# Substitutions in a minibinder against a bacterial rhodanese-related sulfurtransferase

The target was a bacterial rhodanese-related sulfurtransferase.

Target sequence: MSELRKAVDQFWSDLKDGRNNIISCEQLNQAIENNYPLYLLDIRKPEDYAEKHIDGAINVPWVEVGDYLDDFPKDEKIIVICYTGQTAGQTVALLRLLGFDACSLKGGMSCEQAFLPLKASCAS

Starting binder sequence: GPRAGDLSPEERRRIRRLLREPDLARLRRIMREVIRVMSEAFGEPESDLQPYAPAFLAIDRGEEPTAIFSDRQENLFNLHAYLVFKAALQ

Predicted starting complex, target first:
Amino acid sequence: MSELRKAVDQFWSDLKDGRNNIISCEQLNQAIENNYPLYLLDIRKPEDYAEKHIDGAINVPWVEVGDYLDDFPKDEKIIVICYTGQTAGQTVALLRLLGFDACSLKGGMSCEQAFLPLKASCAS
Amino acid sequence: GPRAGDLSPEERRRIRRLLREPDLARLRRIMREVIRVMSEAFGEPESDLQPYAPAFLAIDRGEEPTAIFSDRQENLFNLHAYLVFKAALQ
């Protein structure tokens, strides 16, 4: 119990310091336009990723994240992308516990896509 | 102590097992404890926090959650998941 309360206090301290777990579509688009180094992690099913994804995103379905931990950067911000943004928070929580700098994309693939570079197919 | 991505082989195996083949009875006990701690810390009824447990258990394979979370609720869901993983991986 006291361990969990210490974690709550640390989480609040991180939020107060501006290290929240969620990034908006506008913030992501601004970071991409400014060439900020980001690792875009798409945890959706491979078929949905293949149909359409944010340009440059790497697909690792949620249940496989534990198999690829060595591939994730330790010194870059990781943006976790799912269908609507709500379940990406679970992956963000695990990655932050393991020491990665991770945030979820608010809205996931549903965020205002006019602000994001999309790869709908190689021919488009 | 805390560290950035420096995991032992045993810790990696525990993480892989948790994601692929979780002990659901143990996880449900942990989630209940986490909801109690969060309820006390934030003064919110446990019933308001209960939707985070099924959201945690969902494997995001194309099933959409029926609940729509506000920004505050998404932060609390992230905290819930963080605390559950912390307890489950100890």

The structures were all computed, and every outcome was inferred from them rather than measured.

1. Phe69Ile, in a binder loop, was predicted to be harmless. The phenylalanine had only grazed the target's Gln86, and the isoleucine just brushed its Lys106, which suggested that little depended on the aromatic ring. The starting sequence remained the best design so far.

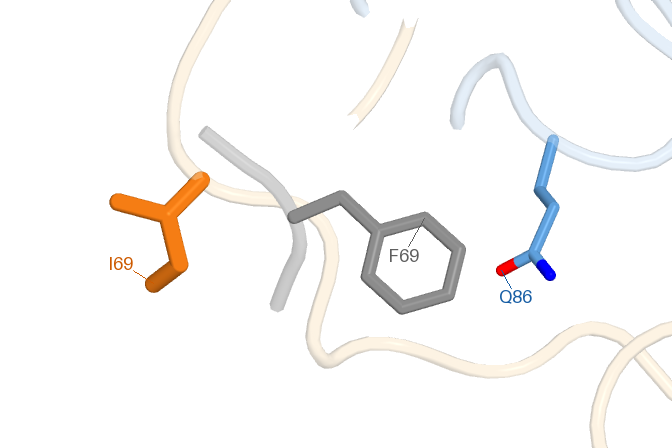
Binder Phe69Ile beside target Gln86, with the old side chain in gray, the new one in orange and the target residue in blue. Dashes in these pictures mark polar contacts in a single prediction; the discussion ignores those that don't recur across predictions.

2. Arg20Asp in the binder's first helix, Glu40Asn in its second and Glu64Ala in a loop were together expected to reduce affinity. Arg20 and Glu40 had formed salt bridges with target Asp67 and Arg5, respectively, while Glu64 had rested against target Tyr83 and hydrogen-bonded to Thr84. All these interactions disappeared, a plausible cause of the decline, though no single substitution could be blamed. None was kept.

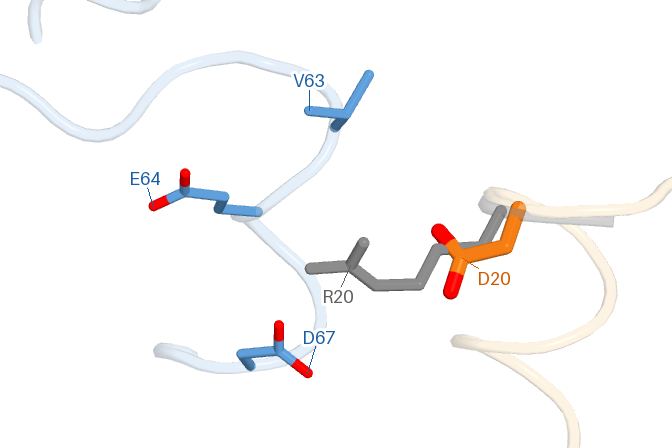
Binder Arg20Asp with target Val63, Glu64 and Asp67.

3. By the model, the loop substitution Pro65Val left the binder about as likely to bind. Valine preserved the contact with target Gln86 and added a backbone hydrogen bond to Thr84. Elsewhere, binder Glu40 lost its salt bridge to target Arg5, hinting that this pair was dispensable. Proline stayed.

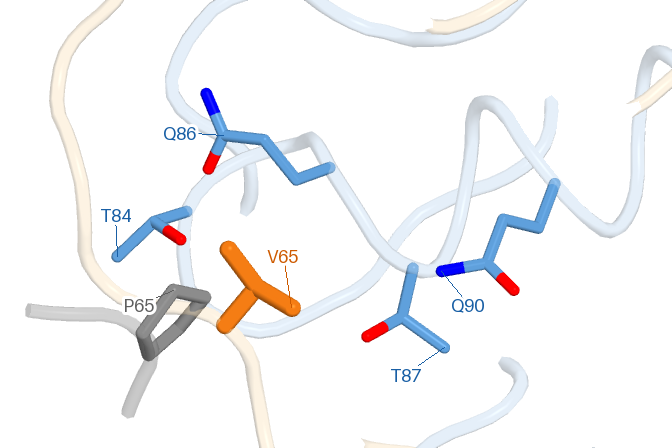
Binder Pro65Val among target Thr84, Gln86, Thr87 and Gln90.

4. Arg16His, in the first helix, was expected to leave affinity unchanged. Arginine had lain against target Gly66 and Asp67 and paired with the aspartate's charge. Histidine hydrogen-bonded to Asp67 instead, apparently an adequate replacement, but it was not carried forward.

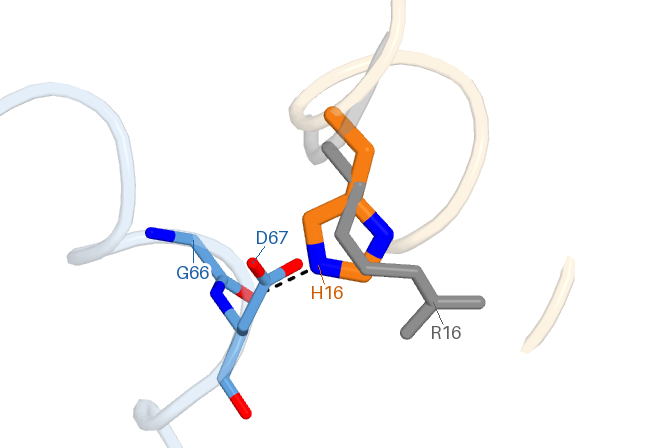
Binder Arg16His next to target Gly66 and Asp67.

5. At the same position, Arg16Leu was predicted to do no harm. Leucine could not form the salt bridge, yet it still covered target Gly66 and Asp67. A positive charge therefore seemed unnecessary here, although the best design so far kept its arginine.

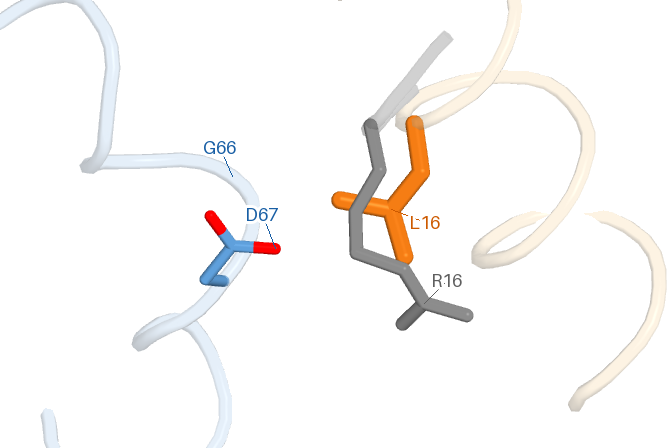
Binder Arg16Leu next to target Gly66 and Asp67.

6. The candidate with Lys86Arg, in the fourth helix, was no more or less likely to bind, by the model. Arginine retained lysine's contacts with target Ala7 and Leu97 and reached target Glu3, forming a salt bridge and a hydrogen bond to its backbone. Such polar interactions compete with water, which may explain why they brought no gain. Lysine was retained.

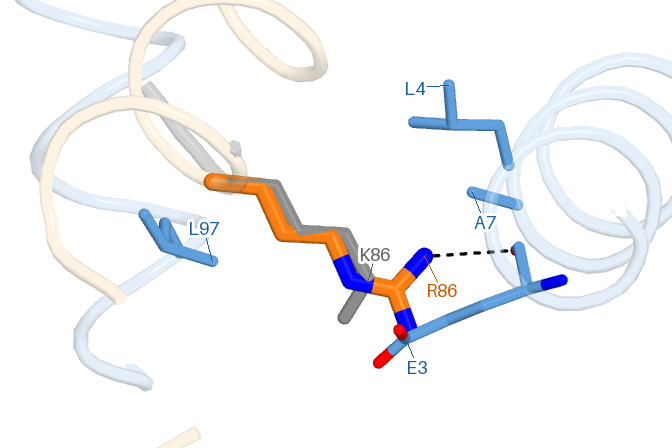
Binder Lys86Arg with target Glu3, Leu4, Ala7 and Leu97.

7. Ala4Met, in the binder's N-terminal loop, was predicted to be neutral. Alanine had touched target Gly99, whereas the longer methionine lay against Leu98 and Phe100. These were suitable hydrophobic partners, but contacts made from a potentially mobile end of the chain may have been worth little. The substitution was set aside.

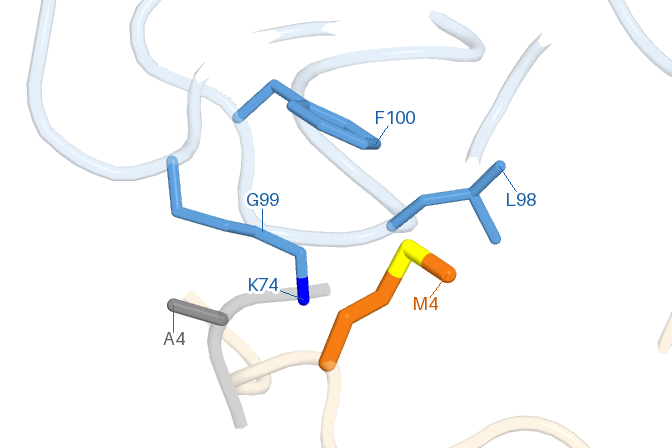
Binder Ala4Met near target Lys74, Leu98, Gly99 and Phe100.

8. Leu19Asn, in the first helix, had no appreciable effect on expected affinity. Leucine had sat against the target's hydrophobic Trp62, Val65 and Leu94. Asparagine instead met target Val63 and hydrogen-bonded to the backbone of Gly66, while binder Ile59 gained a backbone hydrogen bond to target Trp62. The new interactions may have offset the lost packing. Leucine stayed in place.

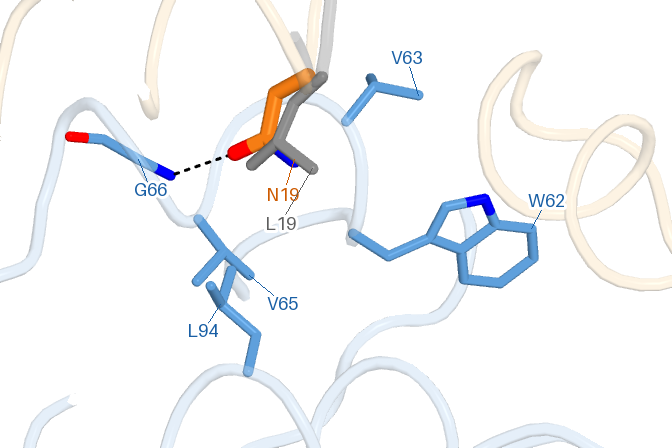
Binder Leu19Asn with target Trp62, Val63, Val65, Gly66 and Leu94.

9. A candidate combining Leu19Val, Glu33Phe and Glu74Met, in the first, second and fourth helices, was less likely to bind, by the model. Valine touched target Trp62 and Val63 but no longer reached Val65 or Leu94. Phe33 met target Leu4 and Val8 in place of Met1, and Met74 settled against target Ile22 and Gln86. Meanwhile, binder Val37, Phe42 and Phe56 lost their respective contacts with target Leu4, Val8 and Gln90. The new ring may have displaced its neighbours, or valine may have been too short, but the effects could not be separated. All three were dropped.

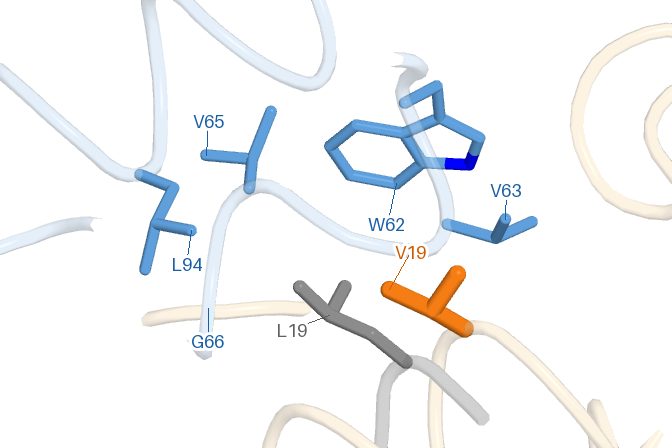
Binder Leu19Val with target Trp62, Val63, Val65, Gly66 and Leu94.

10. In the fourth helix, Leu83Met was predicted to be harmless. Leucine had contacted Leu4 and Ala7 on the target's N-terminal helix, and methionine contacted Leu4 and Val8. One hydrophobic side chain seemed to serve as well as the other, and the best design so far was unchanged.

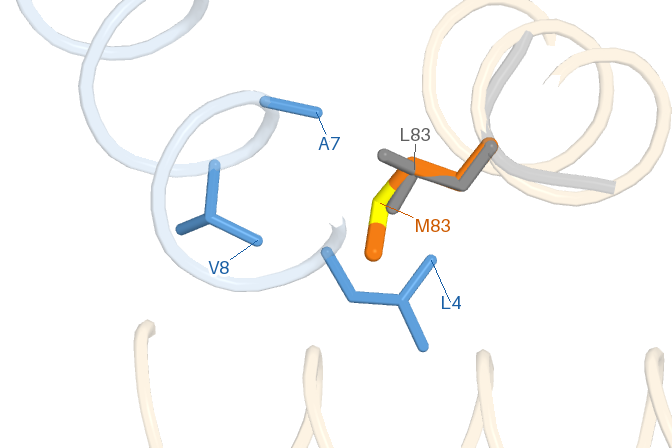
Binder Leu83Met against target Leu4, Ala7 and Val8.

11. Leu7Ile in the N-terminal loop, Arg16Glu in the first helix and Leu83Lys in the fourth were together expected to reduce affinity sharply. No reliable pose emerged, so only the old contacts could guide an explanation. Leu7 had rested on target Leu98. Glu16 would have put a negative charge beside target Asp67, and Lys83 a positive one against the nonpolar target residues Leu4 and Ala7. Either mismatch could have been costly, but neither was tested alone. The candidate was discarded.

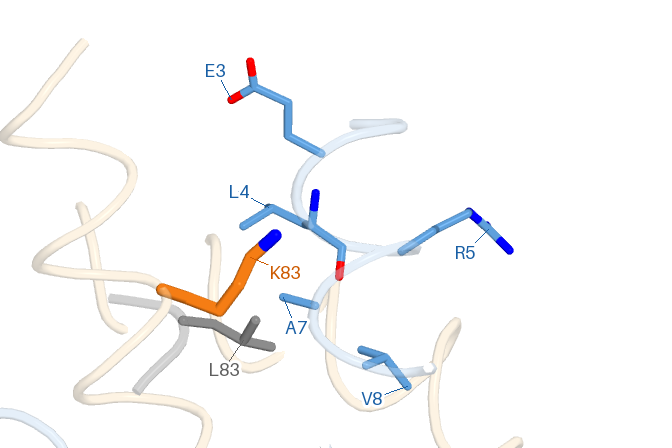
Binder Leu83Lys, with the variant laid onto the earlier design's pose, beside target Glu3, Leu4, Arg5, Ala7 and Val8.

12. Leu19Trp, in the first helix, was predicted to be harmful. Tryptophan kept leucine's partners on the target, added Val63 and hydrogen-bonded to the backbone of Trp62. Binder Glu40 lost its salt bridge, but that had happened before without penalty, so the contacts did not explain the result. Since the smaller asparagine had been tolerated, the indole may have been too bulky. Leucine was kept.

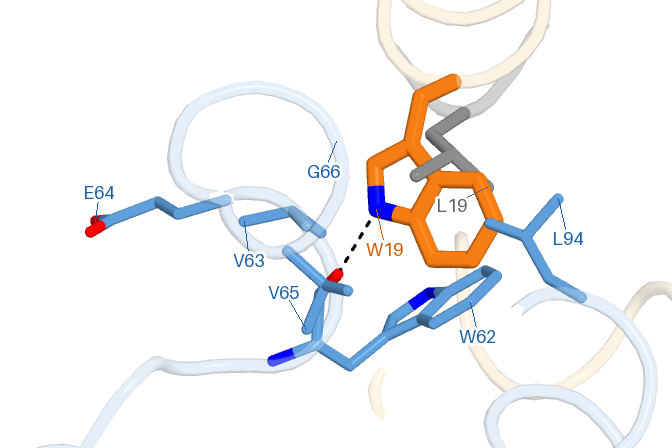
Binder Leu19Trp among target Trp62, Val63, Glu64, Val65, Gly66 and Leu94.

13. Combining Ala4Met and Gln90Arg, at the binder's two ends, with Leu79Ile in its fourth helix left expected affinity about the same. Met4 lay against target Leu69, Lys74 and Phe100 and formed a main-chain hydrogen bond with Leu98. Ile79 held on to target Phe11 but lost Val8, and Arg90 gave up the glutamine's hydrogen bond to target Glu3. Gains and losses may have cancelled, or all may have been minor. None of the three was adopted.

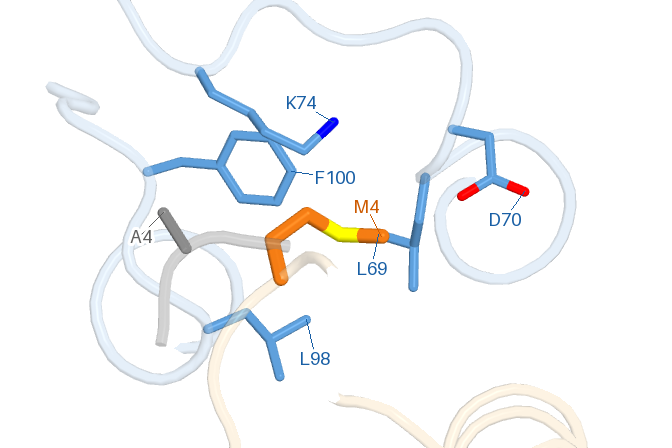
Binder Ala4Met, with the old binder laid onto the new pose, near target Leu69, Asp70, Lys74, Leu98 and Phe100.

14. Ala55Glu, in the third helix, was predicted to be neither helpful nor harmful. Alanine had made only glancing contact with target Gln90. Glutamate formed a backbone hydrogen bond with that residue, but its charge found no salt-bridge partner, perhaps explaining the lack of effect. Alanine remained.

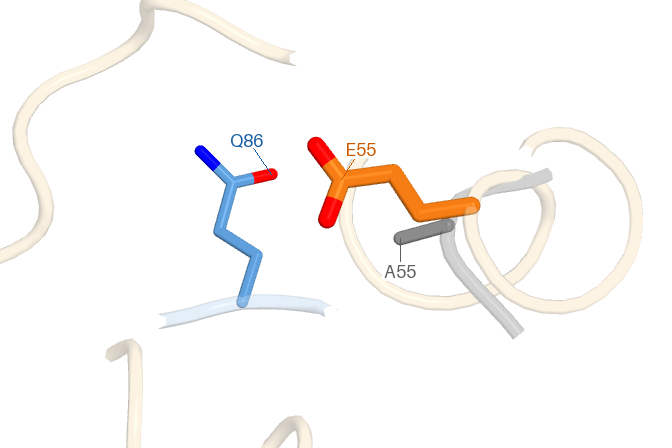
Binder Ala55Glu with target Gln86.

15. With Ala4Thr in its N-terminal loop, the binder was about as likely to bind as before, by the model. Alanine's contact with target Gly99 gave way to faint contacts with Lys74, Leu98 and Gly99. Taken with the methionine candidates, this suggested a permissive position. Threonine was not kept.

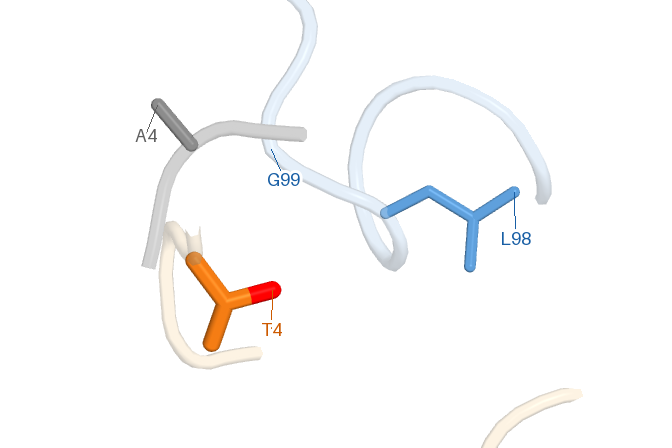
Binder Ala4Thr beside target Leu98 and Gly99.

16. Asn78Gln, in the fourth helix, was expected to enhance affinity. Asparagine had sat against target Gly89. Glutamine preserved that contact, reached target Val92 and hydrogen-bonded to Ser104 in a target strand, while binder Phe69 gained a backbone hydrogen bond to target Gln86. The extra methylene probably carried the amide to a partner beyond asparagine's reach. This candidate became the best design so far.

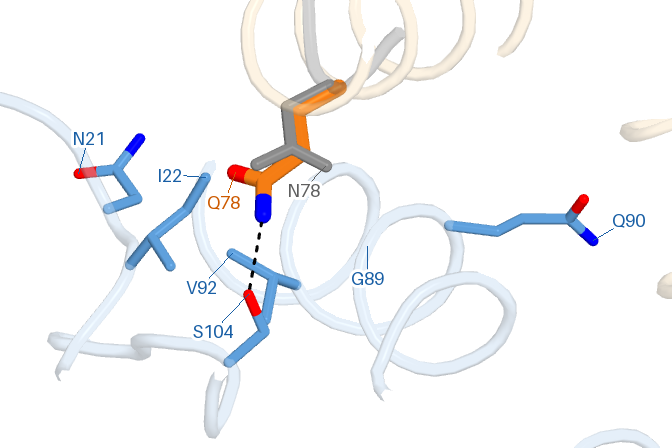
Binder Asn78Gln among target Asn21, Ile22, Gly89, Gln90, Val92 and Ser104.

17. Asp60Phe, made in the third helix of the Gln78 design, was predicted to be helpful. Aspartate had scarcely met target Gln90, whereas phenylalanine lay against target Trp62. Exchanging a little-used charge for a ring that could cover the indole probably buried more hydrophobic surface. Elsewhere, binder Arg20 gained contact with target Val63 and binder Phe56 a backbone hydrogen bond to target Gln90, though Gln78 slipped off target Val92. Phe60 was carried forward with Gln78.

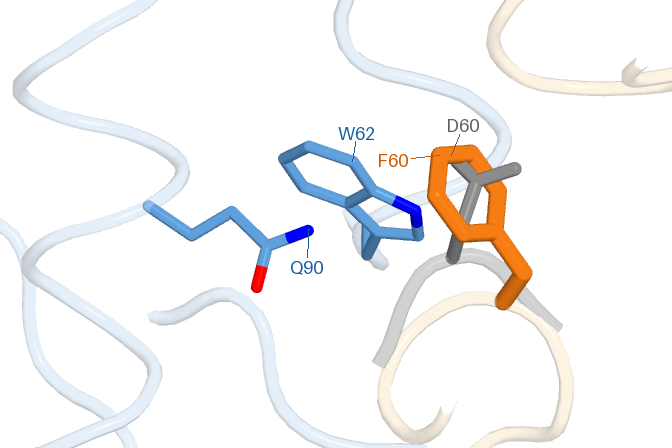
Binder Asp60Phe with target Trp62 and Gln90.

18. Adding Phe42Leu, Phe56Ala and Ala87Leu, in the second, third and fourth helices, made the candidate more likely to bind, by the model. Leu42 touched target Val8 and Trp12, as the phenylalanine had. Ala56 gave up the ring's packing against target Gln90 but kept the backbone hydrogen bond. Leu87 reached target Leu4, where alanine had made no lasting contact. Binder Gln78 also regained target Val92, while binder Phe77 left target Gln90 and binder Lys86 lost a salt bridge to target Glu3. Better hydrophobic coverage of Leu4 was a plausible contribution, but the credit belonged to the set, and all three were kept.

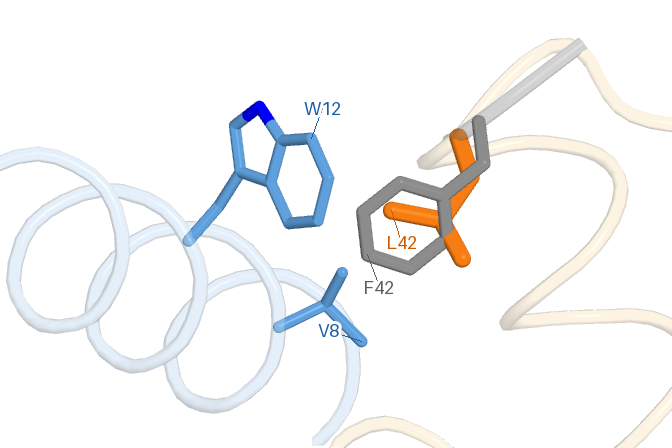
Binder Phe42Leu against target Val8 and Trp12.

The best design overall carried Phe42Leu, Phe56Ala, Asp60Phe, Asn78Gln and Ala87Leu. Its interface was modelled with confidence, and it was predicted to be far more likely to bind than the starting design.

Final binder sequence: GPRAGDLSPEERRRIRRLLREPDLARLRRIMREVIRVMSEALGEPESDLQPYAPAALAIFRGEEPTAIFSDRQENLFQLHAYLVFKLALQ

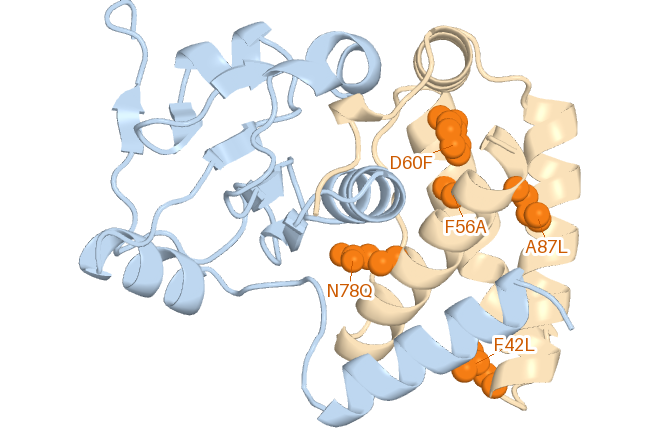
The whole final complex, with the target in pale blue, the binder in pale orange and the side chains that differ from the start as orange spheres.

Against this target, the predictions favored broad hydrophobic coverage with well-placed polar groups. Binder Val37, Leu42, Leu79, Leu83 and Leu87 covered the nonpolar face of the target's N-terminal helix, from Leu4 to Trp12. Binder Leu7, Ile15, Tyr82 and Phe85 covered the target patch around Leu94, Leu97 and Leu98, and binder Leu19, Ile59 and Phe60 gathered around target Trp62. The clearest preferences, each supported by a single substitution, were for an aromatic ring at binder position 60 and for an amide at 78 long enough to reach target Ser104. Around this packing, binder Arg12 and Arg20 paired with target Asp70 and Asp67, and binder Asp71 and Glu74 with target Lys106.

The predictions allowed some freedom at binder positions 4, 55, 65, 69 and 86, where added contacts brought no gain. They accepted histidine or leucine at 16, a medium-sized side chain at 19, and leucine or methionine at 83. They argued against tryptophan at 19. With less certainty, because the substitutions came in groups, they also argued against stripping the polar contacts at 20 and 64, crowding the second helix with a ring at 33, placing acids opposite target Asp67, and putting a charge against target Leu4 and Ala7.